Biochemist: The target is a bacterial HicB family antitoxin from a type II toxin-antitoxin system: MKNIEMTAVFEPCDEGGFIAYVQEIPGINTQGETIEEAKENLADAVNLVFEEMRATIKKGRTSKLITQTMTFSF

The starting design is an 85-residue minibinder: SEEVEELKEEIEEFKKRSKKSFKQFKELLEDIIEEILEENPELRDDEEFIRDMKEVMQFYLNQFERNIERSLERMEEELEELEQQ

A model of the two together, with the target as the first chain:
Amino acid sequence: MKNIEMTAVFEPCDEGGFIAYVQEIPGINTQGETIEEAKENLADAVNLVFEEMRATIKKGRTSKLITQTMTFSF
Amino acid sequence: SEEVEELKEEIEEFKKRSKKSFKQFKELLEDIIEEILEENPELRDDEEFIRDMKEVMQFYLNQFERNIERSLERMEEELEELEQQ
């Protein structure tokens, strides 16, 4: 089992609950009604990102990675 | 001020922690590559396959490092704002 130390941030929401994210990995944002729930959801999200990294490494990405800039309007 | 000195210490602690986190992340990715080769031992002699995996690993290492740099930039900007008050 591999260990990595990262900084989790928990931000309370005005309507209740918490948003959680990791400082070192932007783009992972989760939520929960309690800090414990947000923490569990954050750990699950981080694990999924690492499983995606493992799959991408195994593919040995060459010419098949397609990246695009997308604009999202809100 | 006390707030300025506290933020300077936080920045230095983040720098130290980030170096450790980067080393841990790199070791994790290297272990992933080794696990893949243990599961697929016929690929240990496939230099092109191994090179391709390491290129993906380097991509993730670069992203991790850029994220650390962005966090430090935000902290340093906050410090500059405090010093101007």

How does it sit?

Structural biologist: All structures and binding changes here are computed, with no confirmation by measurement. The binder's first helix lies against target K2, I4, E5, F50 and R54. Its third helix covers target M53, T56, I57 and G60 and reaches the loop around E24.

Biochemist: What do K20→L and E35→Y do in helix 1?

Structural biologist: The candidate is predicted to bind more weakly and is dropped. Neither uncharged replacement can keep the original salt bridges, from K20 to target E5 and from E35 to target R54, which probably explains the loss.

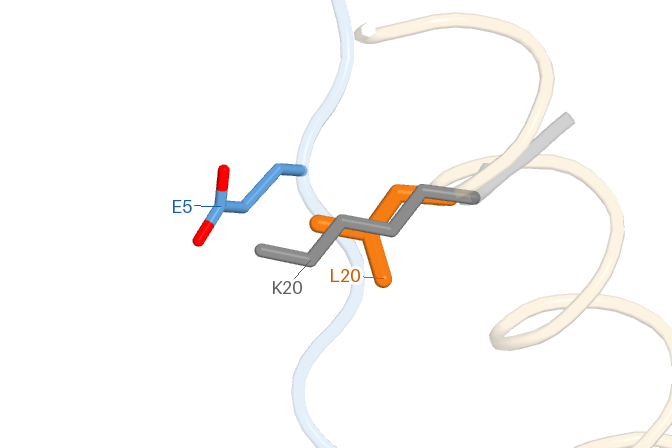
K20→L beside target E5, with the old side chain gray, the new one orange and the target blue. These views use one predicted model apiece and draw its polar contacts as dashes; some don't hold up in repeat predictions, and the text doesn't count them.

Biochemist: And R17→Y with M53→N?

Structural biologist: Weaker binding is predicted, so the starting design stays. Position 17 loses a faint contact with target T7. In helix 3, asparagine trades methionine's packing on target I57 for a backbone hydrogen bond, perhaps a poor exchange beside a hydrophobic residue.

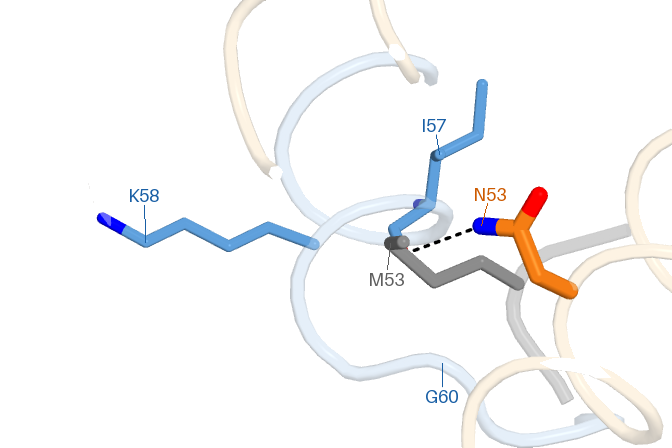
Binder M53→N with target I57, K58 and G60.

Biochemist: How about F14→S and D52→L?

Structural biologist: This candidate is predicted to bind far more weakly and is discarded. Serine loses phenylalanine's light touch on target Q23 and E24. Leucine still meets target G60, but binder V56 no longer does. These small changes hardly explain such a drop.

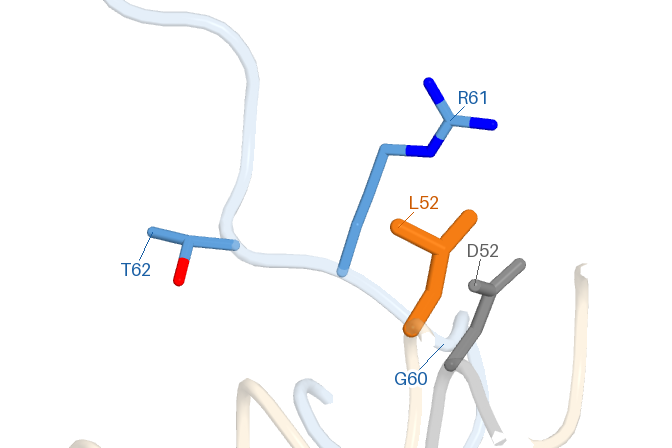
D52→L near target G60, R61 and T62.

Biochemist: What follows from F25→D and Y60→G?

Structural biologist: Much weaker predicted binding, with no reliable placement, so neither is kept. F25 covers target I4, F50 and M53, and Y60 covers target M53, T56 and I57. Replacing both rings presumably strips the interface's hydrophobic center.

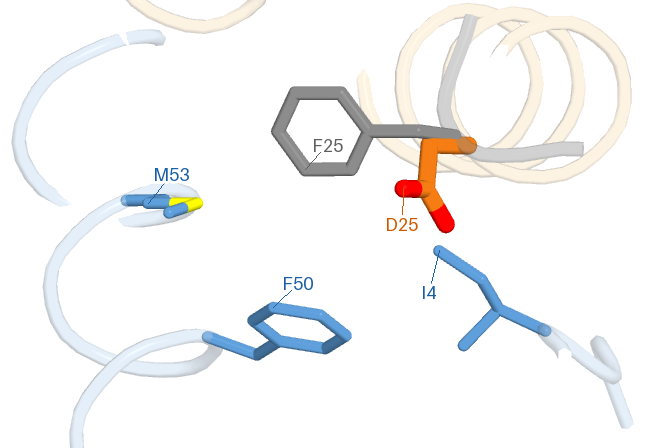
F25→D overlaid on the earlier pose, with target I4, F50 and M53.

Biochemist: And R17→V with M57→A?

Structural biologist: The candidate is predicted to bind more tightly and becomes the incumbent. V17 only grazes target E5 and T7, and A57 grazes target I57. Smaller side chains may let the helices settle differently, since binder Q24, L28 and L29 gain contacts with target N3, I4 and M53, respectively.

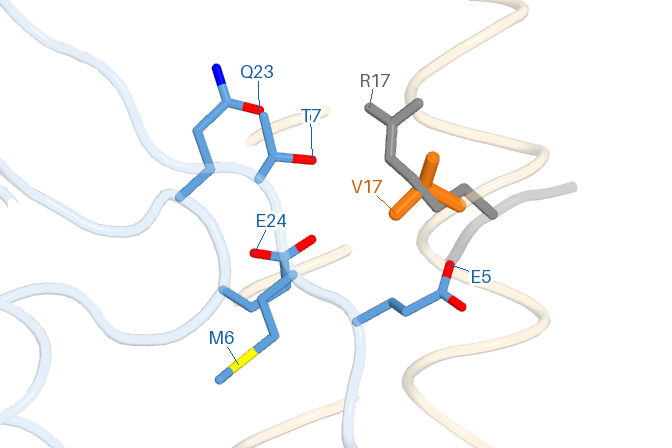
R17→V among target E5, M6, T7, Q23 and E24.

Biochemist: What about F25→W with the loop mutation N40→H?

Structural biologist: It is predicted to bind more weakly, so the incumbent stands. Tryptophan reaches target M6 and I25 but leaves F50, while histidine hydrogen-bonds to target K58. With contacts mostly gained, the cause is unclear.

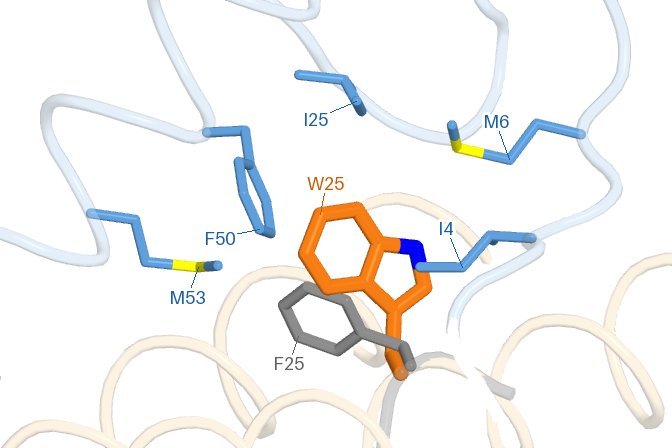
F25→W with target I4, M6, I25, F50 and M53.

Biochemist: And Q24→N with Y60→L?

Structural biologist: Predicted binding is far weaker, with no trustworthy pose, and both are dropped. The shorter asparagine may miss Q24's hydrogen bonds to the target backbone at N3 and E5, though the leucine could also be responsible.

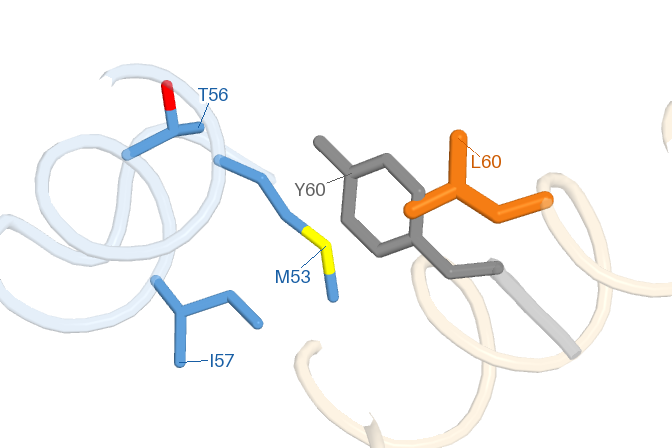
Y60→L beside target M53, T56 and I57.

Biochemist: How do M53→Q and Y60→H fare?

Structural biologist: The candidate is predicted to bind about as tightly as the incumbent, which stays. Glutamine preserves methionine's contact with target I57. Histidine, like tyrosine, rests against target M53 and I57, and it hydrogen-bonds to target T56.

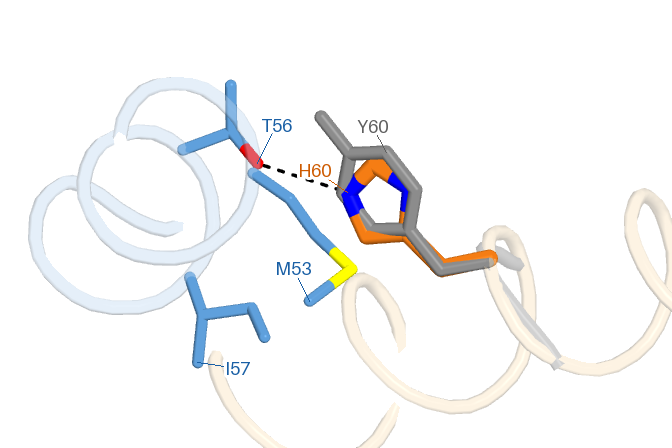
Y60→H with target M53, T56 and I57.

Biochemist: And I33→L with Y60→K?

Structural biologist: Predicted binding is essentially unchanged, and neither is adopted. Either residue at 33 just brushes target I57. Lysine keeps only target M53 of tyrosine's partners, suggesting that a ring is dispensable here.

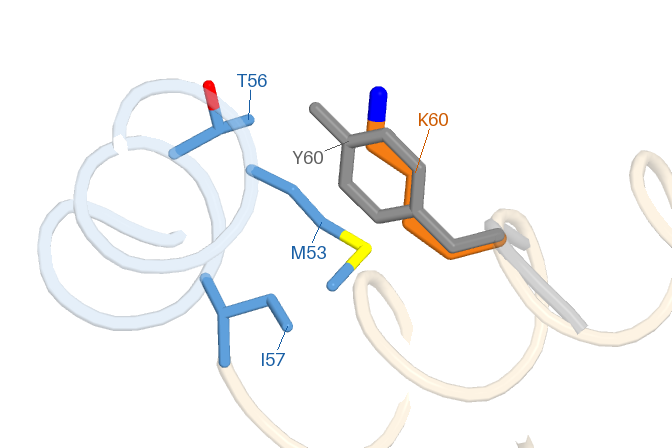
Y60→K near target M53, T56 and I57.

Biochemist: What about L29→G and Y60→I?

Structural biologist: This candidate is predicted to bind more weakly and is set aside. Glycine loses leucine's contact with target M53 and may loosen helix 1. Isoleucine keeps target M53 and I57 but loses T56.

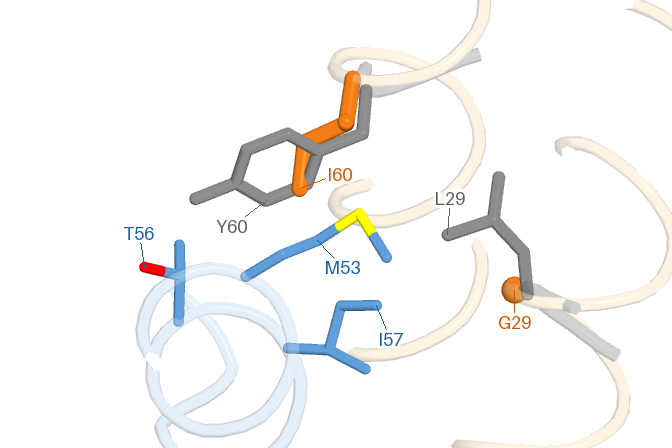
Y60→I and L29→G with target M53, T56 and I57.

Biochemist: And F49→H with Y60→H?

Structural biologist: Tighter binding is predicted, and both join the incumbent. Where F49 in helix 3 only skims target K58, histidine hydrogen-bonds to its backbone, while H60 again bonds to target T56. The earlier tie involving H60 points toward H49, but neither mutation is isolated.

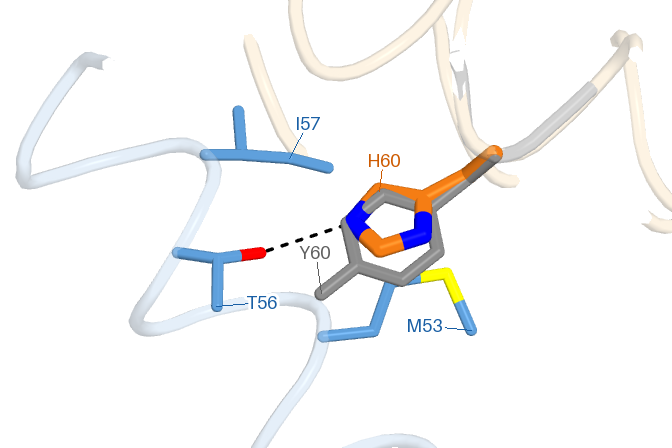
Y60→H beside target M53, T56 and I57.

Biochemist: What do E35→F and M53→Y give?

Structural biologist: A candidate predicted to bind much more weakly, so the incumbent holds. Bulky rings may fit poorly where E35 approaches target R54 and methionine meets target I57, but there is no dependable pose to judge from.

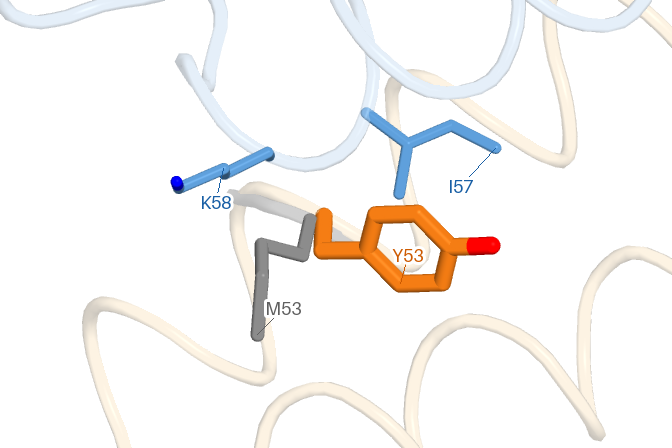
Binder M53→Y overlaid on the earlier pose, with target I57 and K58.

Biochemist: And F25→V with D52→N?

Structural biologist: This one is predicted to bind more tightly and takes over as incumbent. Valine retains target I4 and F50 while releasing target M53, so a compact hydrophobic residue apparently suffices. Asparagine stays against target G60, and binder V17 and F59 gain packing on target E5 and T62, respectively.

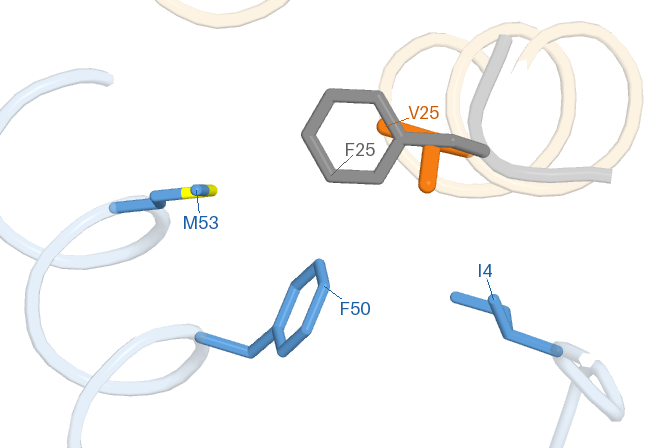
F25→V with target I4, F50 and M53.

Biochemist: How about E55→R and E83→K in helix 3?

Structural biologist: Binding is predicted to stay about the same, so neither is retained. Neither position holds a lasting target contact before or after, which probably makes the charge reversals unimportant.

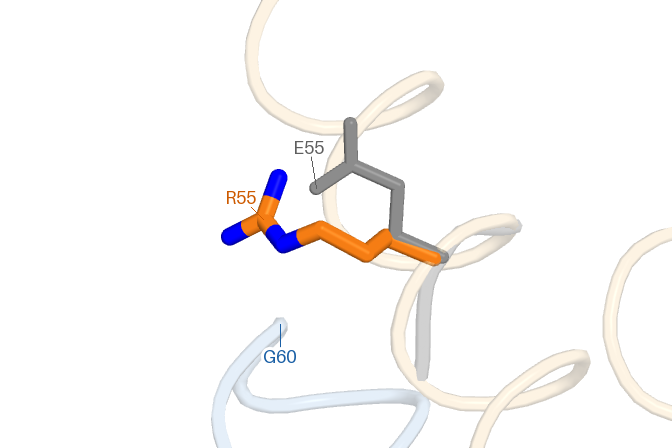
E55→R with target G60.

Biochemist: And F14→Y with M53→I?

Structural biologist: The prediction is weaker binding, leaving the incumbent in place. Tyrosine adds a hydrogen bond to target E24, and isoleucine still meets target I57. The cost may lie elsewhere, as binder V17 loses target E5 and M6, and binder V25 loses target F50.

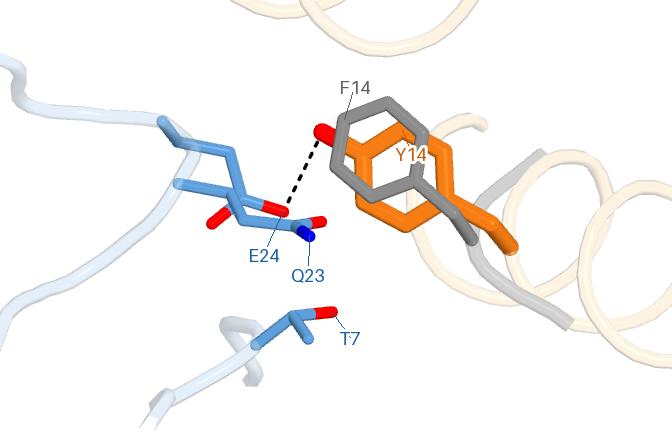
F14→Y beside target T7, Q23 and E24.

Biochemist: What happens with V17→A and V56→Y?

Structural biologist: The candidate is predicted to bind far more weakly and is rejected. Alanine gives up target E5 and M6. Tyrosine loses target T56 and may crowd the adjoining loop, since binder H49, N52 and F59 also lose packing around there.

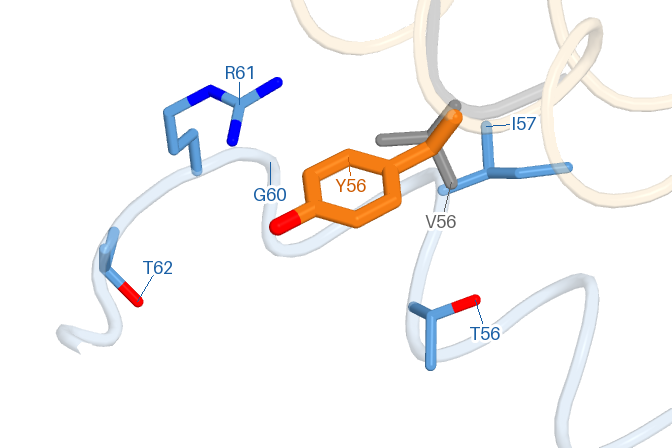
V56→Y among target T56, I57, G60, R61 and T62.

Biochemist: And N52→Q with I68→Q?

Structural biologist: Predicted binding weakens, so neither carries forward. Q52 reaches beyond target G60 to R61, but polar Q68 largely loses isoleucine's packing on target E24. Binder S21 also loses its hydrogen bond to target E5, which may contribute.

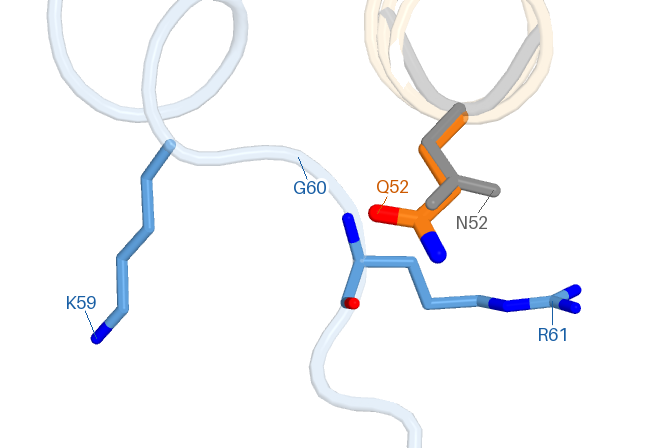
N52→Q near target K59, G60 and R61.

Biochemist: What about M53→F and V56→A?

Structural biologist: It is predicted to bind more weakly than the incumbent, which remains. Phenylalanine adds contact with target K58, but binder H49 loses its hydrogen bond there. Alanine keeps target I57 yet seems too short for target T56, G60 and R61.

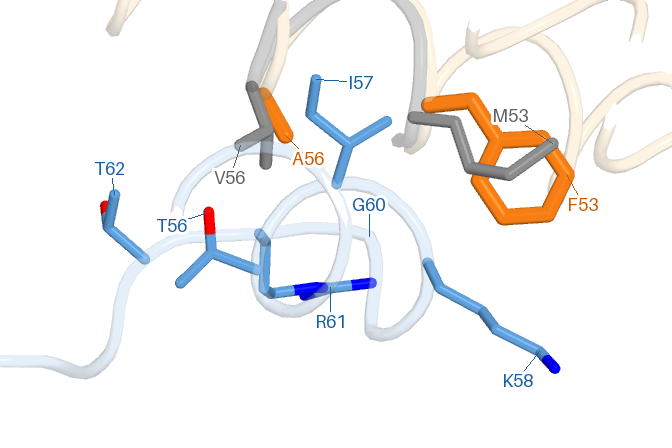
Binder V56→A and M53→F with target T56, I57, K58, G60, R61 and T62.

Biochemist: Which design is best overall?

Structural biologist: The one carrying R17→V, M57→A, F49→H, Y60→H, F25→V and D52→N. Its interface is confidently modelled, and it is predicted to bind far more tightly than the start: SEEVEELKEEIEEFKKVSKKSFKQVKELLEDIIEEILEENPELRDDEEHIRNMKEVAQFHLNQFERNIERSLERMEEELEELEQQ

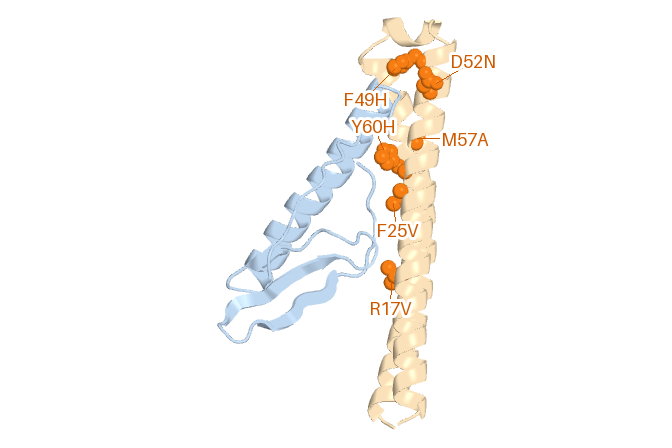
The final complex, with the target pale blue, the binder pale orange and the mutated side chains as orange spheres.

Biochemist: So what does this target want from a binder?

Structural biologist: The mutations come in pairs, so individual preferences are inferred. On helix 1, the predictions favor valine at 17 and 25, with L28 and I32 extending hydrophobic cover over target I4, F50 and I57. They favor keeping binder S21 and Q24 for backbone hydrogen bonds, and K20 and E35 opposite target E5 and R54.

On helix 3, they favor surrounding target I57 with a flexible methionine or glutamine at 53, valine at 56 and alanine at 57. Histidines at 49 and 60 supply hydrogen bonds, although 60 also tolerates tyrosine or lysine. Asparagine suits 52, and binder F14, F64 and I68 cover target E24.

They disfavor rings at 53 or 56, glycine at helical contact positions, charge at 25, and giving up existing packing or salt bridges for an extra contact.